# Interface edits in a minibinder against a Roadblock/LAMTOR2 protein

The target is a Roadblock/LAMTOR2 domain-containing protein from Trypanosoma.

Target sequence: MSRKAGETAMLEAAVVNECLHGAVGSGILAALLLDEEGVLLSSASSSEEYSYSRERTMIIAAIGNVWRASAQNDLAKSKITNELEPEALEQVLIDFGSKKLCAMSVGGKAILCLVGYQVEMGLLKLKTAAVQRRLDVHLRPALVAYK

Starting binder: MTEKERRRERRRRSLKALLKAAAIFLKYLLNPDDEDRAKAWLTLPDPDGEEEPEDISIEVDIPPPEEE

Structure prediction before any mutation:
């Protein structure tokens, strides 16, 4: 029983990482997946140097903070989640000009963020949504189905 | 305005402020000398249970380091 769950999680982690790597390139500097607390679960970057960059680290911190703080501001942190109308943050787009961020909730438990450079915001949003859909297929069943 | 609508509006105002703060932080970190304006948007679900997301646009005007 527990062995089966561990094997599935390991396979899903590899598939998740491949989805992120597939998104990198052609103006996408990084694809990042965070949990709801803002902890990095998986990532892919255009270069090894970007993987250790201060920029990437601060983006992770800022996006995680936005989602974490939004959850603390949600009236449904405990009892209100049972009232049919939580306004969970689904998407954030930030356009700094040449650099852009697109972050989307995945399965209600994780945060996907793509970092774009000299890419149109619309294209960045489309790429992020495509990765979100692929991740949702793999994350939601593995994280939610047993409960 | 109902109490439910007041809570929703207060939350949206808080989220806009949060997003603005994050955008300002990131703007100064990522492109401190870039004069391009930062713009930010967020999306929330429709509280009436509809599937389509509702775009709530927050345009954050982050000027160069000079004060207005």

All structures and binding outcomes here are computed, not measured.

## The binder helix and the start of its strand

The first mutant carries A23L and L30F. In the binder's helix, A23 only grazes target I94 and F96, while L30 rests against target E55, I59 and F96. The substitutions reduce predicted affinity. L23 meets I94 and F96 more fully and F30 adds target K99 and L101, but binder L18 loses target S70 and binder L19 loses I94. The added bulk may unsettle the helix.

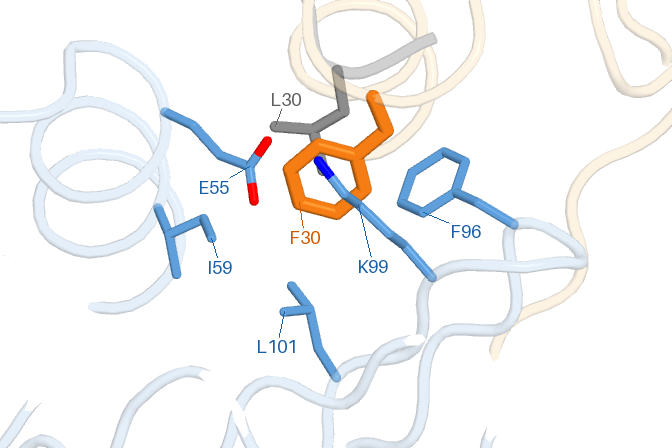
L30F beside target E55, I59, F96, K99 and L101, with the old side chain gray, the new one orange and target residues blue. Each close-up shows one of several predicted models, with close polar atoms joined by dashes; the text follows the consensus of the predictions, so the two can differ.

R7Y and A22E, also made on the starting binder, alter helix residues that just reach target E83 and V66, respectively. Modelled in complex, this mutant is seemingly a stronger binder, and both edits are kept. Y7 lies against target T81 and L84, while E22 contacts A62, N65 and V66 on a target helix and hydrogen-bonds to N65. Either newly engaged site could explain the gain.

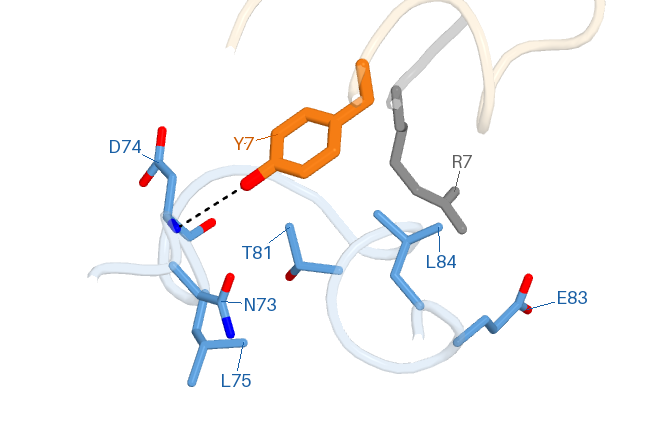
R7Y with target T81, E83, L84 and nearby residues.

K4L and L19N change a helix lysine touching target L84 and a leucine seated on target strand residues V92 and I94. Following these edits, the binder is expected to bind far less tightly than the best design so far. No reliable pose emerges. A polar amide would plausibly suit the hydrophobic V92 and I94 poorly, although K4L may contribute.

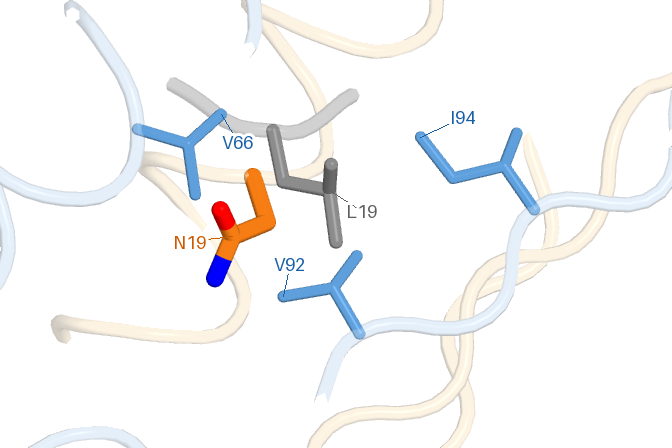
L19N with target V66, V92 and I94.

K27A replaces a helix lysine lying on target F96, and K39L a strand lysine whose backbone hydrogen-bonds to that of target D95. Predicted affinity falls sharply. A27 still touches F96, but L39 has no stable target contact. Loosened pairing between the binder and target strands is a possible cause, though neither edit is tested alone.

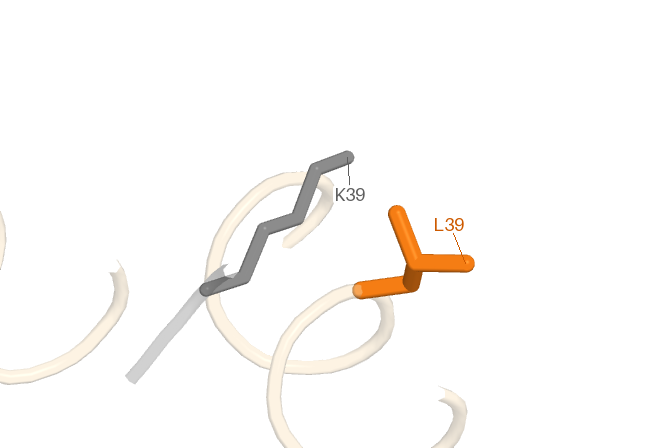
K39L, with the old binder laid onto the new pose.

L18Y and L30N replace two helix leucines, the first brushing target N65, V66 and A69 and the second contacting target E55 and F96. The substitutions greatly reduce predicted affinity, and the binder cannot be placed with confidence. Asparagine may be too short and polar to cover F96, or tyrosine too large beside the target helix.

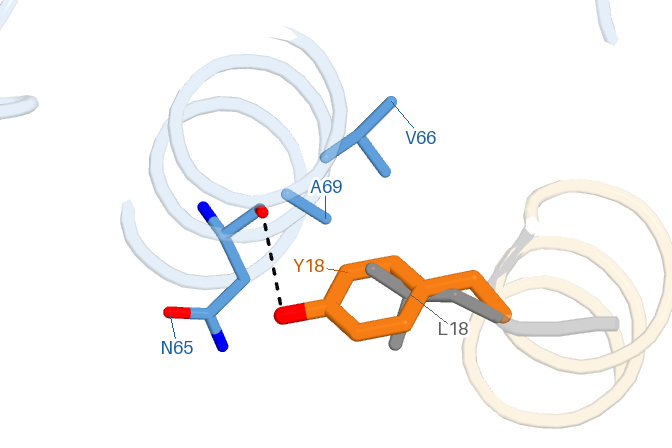
L18Y with target N65, V66 and A69.

The next mutant combines L19V, K27W, A40E and P47K. Beforehand, L19 touches target V92 and I94, K27 touches target F96, A40 sits on I94, and P47 skims target E87. The modelled mutant appears to be a far weaker binder. V19 meets target V66 and I94 and W27 stays on F96, but E40 and K47 make no lasting contact. The pose shifts, and the backbone bonds to target L93 and D95 disappear. A charge beside hydrophobic I94 may help pry the strands apart.

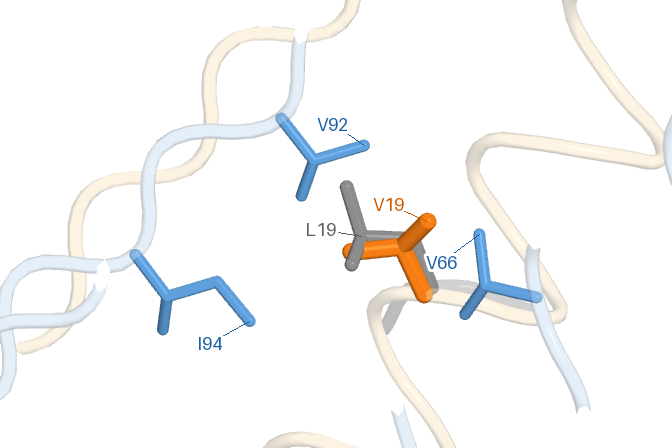
L19V with target V66, V92 and I94.

Y7F removes the hydroxyl from the tyrosine on target T81 and L84, and A23E replaces an alanine on target I94. With these edits, the binder is predicted to bind far less tightly, and no dependable pose results. A23E seems the likelier cause, since it puts a larger, charged group against a hydrophobic surface.

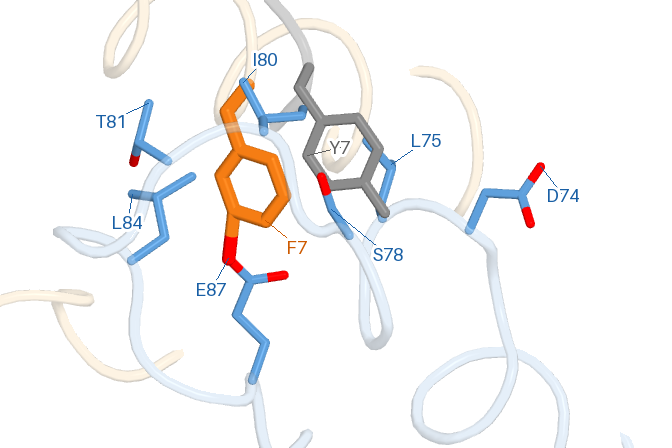
Y7F with target I80, T81, L84 and nearby residues.

## The strand pairing and the target loop around E87

Y7R, L30M, K39T and P45I come together. Y7 contacts target T81 and L84, L30 contacts target E55 and F96, K39 pairs with the backbone of target D95, and P45 rests on target A88 and E90. Predicted affinity rises, and all four edits carry forward. I45 forms a backbone hydrogen bond with A88, M30 adds target I59 and K99, T39 preserves the D95 pairing, and the restored R7 only grazes T81. Unlike proline, isoleucine has a backbone NH, which probably lets the pairing extend. Flexible methionine may also fit its site well, but the contributions cannot be separated.

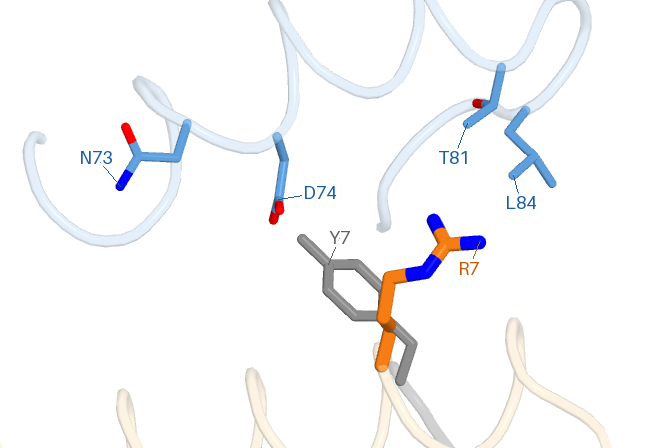
Y7R with target N73, D74, T81 and L84.

L42A and L44A shorten two strand leucines that cover target L89, with L44 also touching target E87. The substitutions greatly lower computed affinity. A44 still meets L89, but A42 only brushes it, and binder R8 and R12 lose their interactions with E87. The leucines probably supply hydrophobic bulk that also steadies the binder's helix.

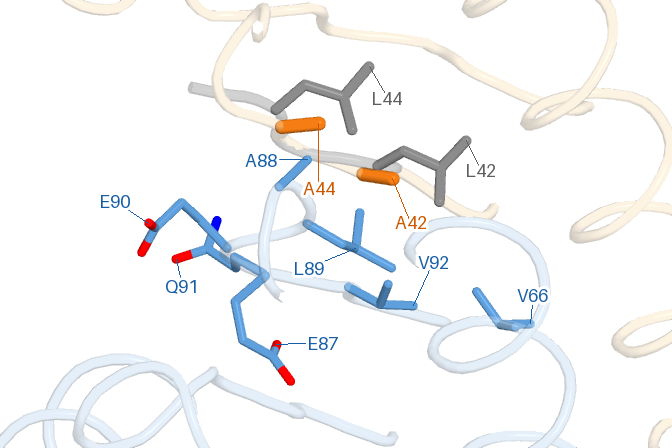
L42A and L44A with target V66 and E87 through V92.

R8N and L42Q replace a helix arginine lying against target E87 and a strand leucine on target L89. In the model, this mutant is seemingly a much weaker binder, with no trustworthy pose. Polar glutamine may cover L89 poorly, consistent with the alanine result, and losing a positive charge near E87 could add to the cost.

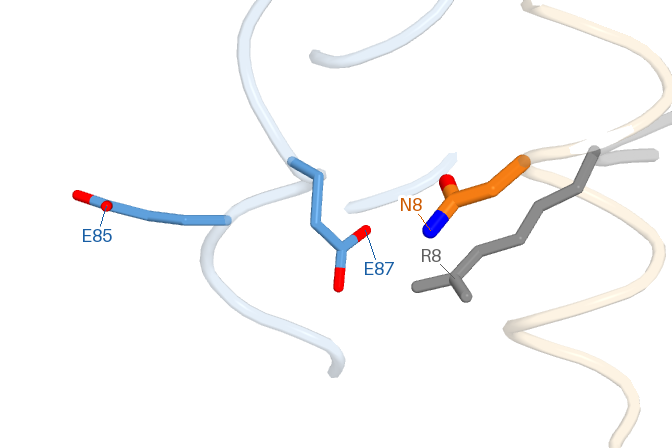
R8N with target E85 and E87.

Another mutant carries R11H, R12K, L29E and I56H. R11 hydrogen-bonds to the backbone of target S70 and E87 and forms a salt bridge with target D74, while R12 forms one with E87. L29 lies on target R54 and M58, and I56 scarcely reaches E87. Following these edits, the binder is expected to bind far less tightly, and its placement is uncertain. Histidine and lysine may fail to reproduce arginine's hydrogen bonding, and glutamate may suit M58 poorly.

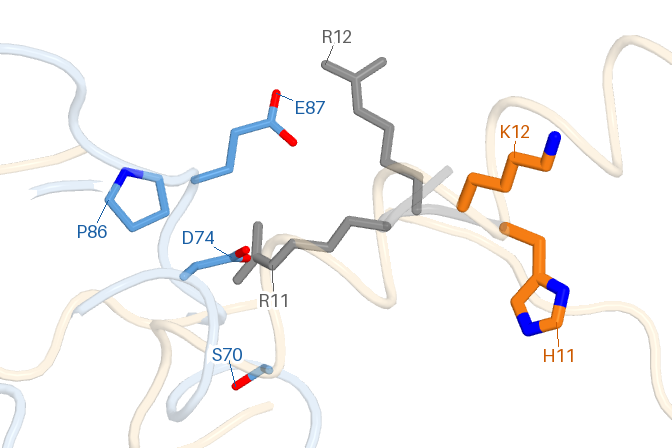
R11H and R12K laid onto the earlier design's pose, with target S70, D74, P86 and E87.

## Packing along the binder helix

L19F enlarges the residue on target V92 and I94, while M30A trims the one touching target E55, I59, F96 and K99. Predicted affinity drops steeply. F19 retains only I94, A30 has no stable contact, and the pose shifts, with binder R12 losing its salt bridge to target E87. The helix may have lost an anchor at position 30, become crowded at position 19, or both.

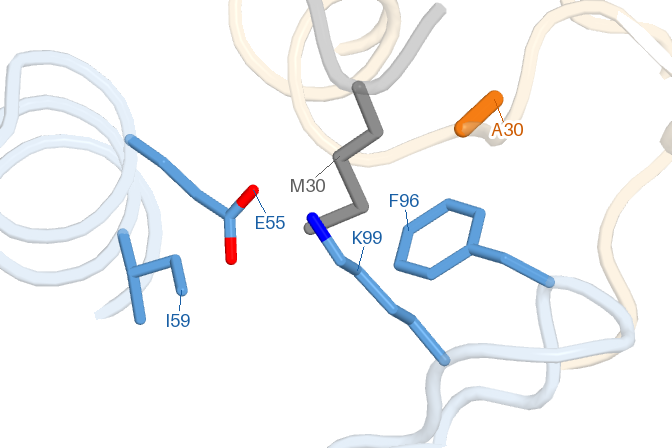
M30A with target E55, I59, F96 and K99.

L15V and E22D each shorten a helix side chain by one carbon. L15 contacts target A69 and S70, and E22 touches target A62 and hydrogen-bonds to target N65. The substitutions strongly reduce predicted affinity. V15 keeps only S70, and D22 keeps A62 without the N65 bond. Reach appears to matter here, since both edits preserve the chemical class.

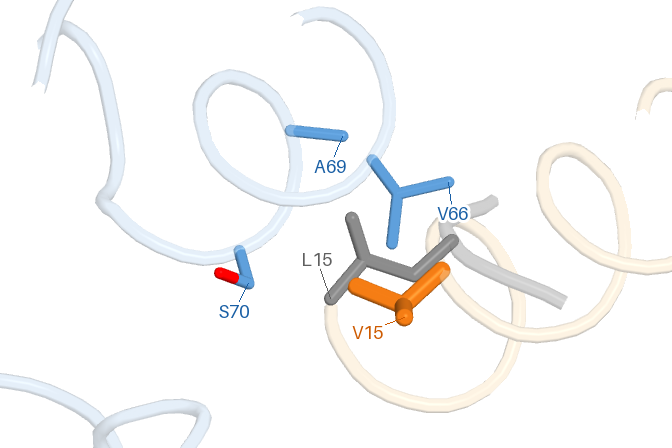
L15V with target V66, A69 and S70.

K27L alters the helix lysine on target F96, and L44V the strand leucine on target E87 and L89. Modelled with the target, the mutant seems a weaker binder. L27 remains on F96 but V44 loses L89, while binder L15 and L18 lose target A69 and V66, respectively. Looser packing along either the helix or the strand could be responsible.

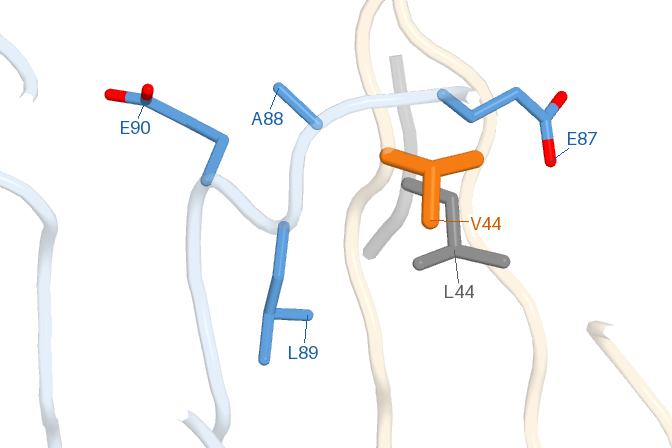
L44V with target E87, A88, L89 and E90.

## The binder loops and the interface rim

P32E and V60I change a loop residue and one in the binder's second strand, neither in steady contact with the target. Predicted affinity goes up, and this mutant becomes the best design so far. E32 forms a salt bridge with target K99, and nearby binder D34 now touches target G97 and hydrogen-bonds to target S98. I60 still makes no stable contact, so P32E is the likelier contributor, perhaps through charge pairing and a freer loop backbone.

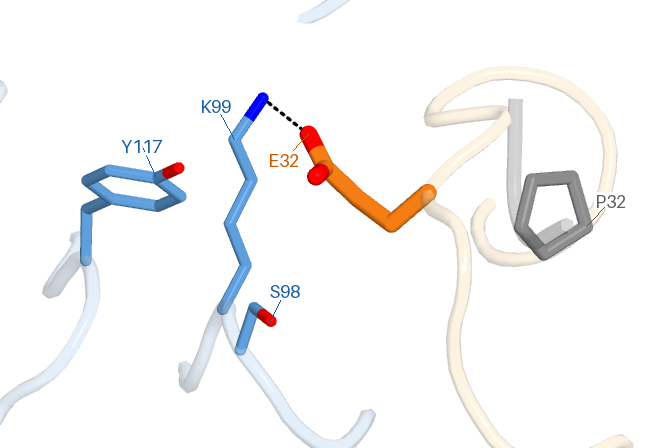
P32E with target S98, K99 and Y117.

K4V, R37F, W41Y and P47N are made together. K4 touches target L84, R37 grazes target D95 and F96, W41 pairs with the backbone of target L93 and covers L93 and D95, and P47 rests on target E85 and P86. After these edits, the binder is expected to bind less tightly. V4 and F37 keep the old contacts, but Y41 loses D95 despite retaining its backbone bond, and N47 loses E85. Reduced coverage at those sites may explain the decline.

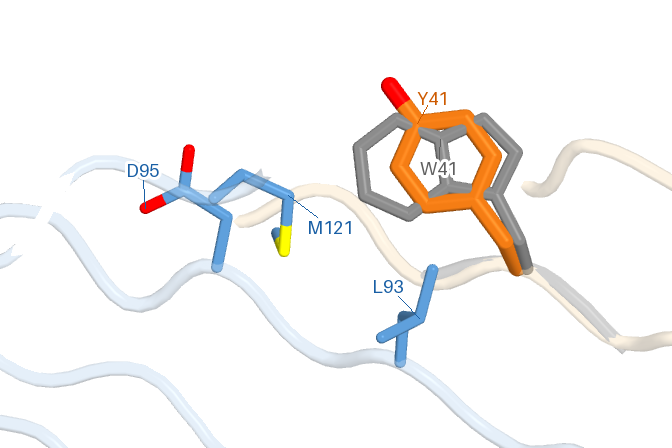
W41Y with target L93, D95 and M121.

S14R changes a helix serine with no regular target contact, and L44V again shortens the leucine on target E87 and L89. The substitutions are about neutral for predicted affinity and are not kept. R14 lightly brushes target A69 and Q72. V44 again loses L89, while binder L42 gains target V92 and binder I45 gains packing against target A88, possibly compensating. Valine thus seems tolerable in this setting, hinting that K27L contributes to the earlier decline.

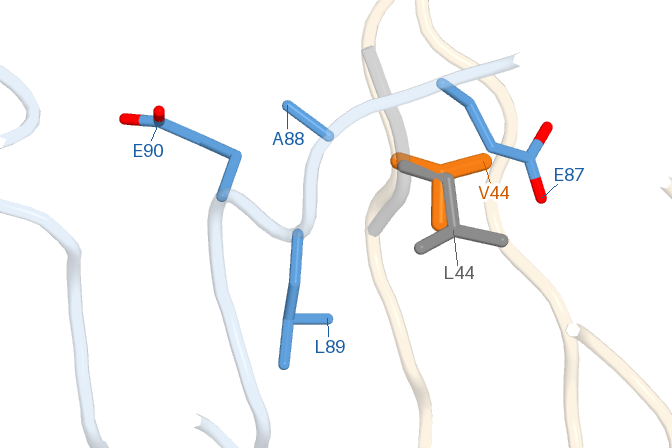
L44V alongside target E87 through E90.

## What the target wants from a binder

The best design overall carries A22E, L30M, P32E, K39T, P45I and V60I. It is predicted to bind far better than the starting binder, with a confidently modelled interface.

Final binder: MTEKERRRERRRRSLKALLKAEAIFLKYLMNEDDEDRATAWLTLIDPDGEEEPEDISIEIDIPPPEEE

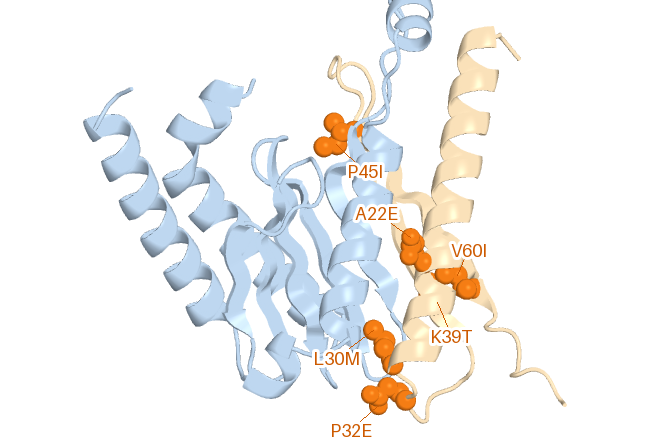
The final complex, with the target pale blue, the binder pale orange and side chains that differ from the start as orange spheres.

The predictions favor a binder strand paired along target A88 to D95, beside a helix that covers the adjoining hydrophobic surface. Because edits always come in groups, preferences at single positions are inferences. On the strand, binder positions 39, 41, 43 and 45 carry the backbone hydrogen bonds, with isoleucine apparently preferable to proline at 45. Binder W41 offers broad coverage of target L93 and D95, and leucines at 42 and 44 cover target L89, although 44 can tolerate valine.

On the helix, the predictions favor leucine at 15 and 19, alanine at 23, a glutamate at 22 long enough to reach target N65, lysine at 27 and a flexible hydrophobic residue at 30. Binder F25, L26 and L29 cover target M58. At the edges, binder R8, R11 and R12 engage target E87, while acidic binder E32 and D34 meet target K99 and S98.

The predictions disfavor mutants that put polar or charged side chains against target L89, V92, I94 or the F96 site under position 30. They also argue against bulky replacements on the helix's packed face, shortening the residues that reach the target helix, and any change that loosens the strand pairing.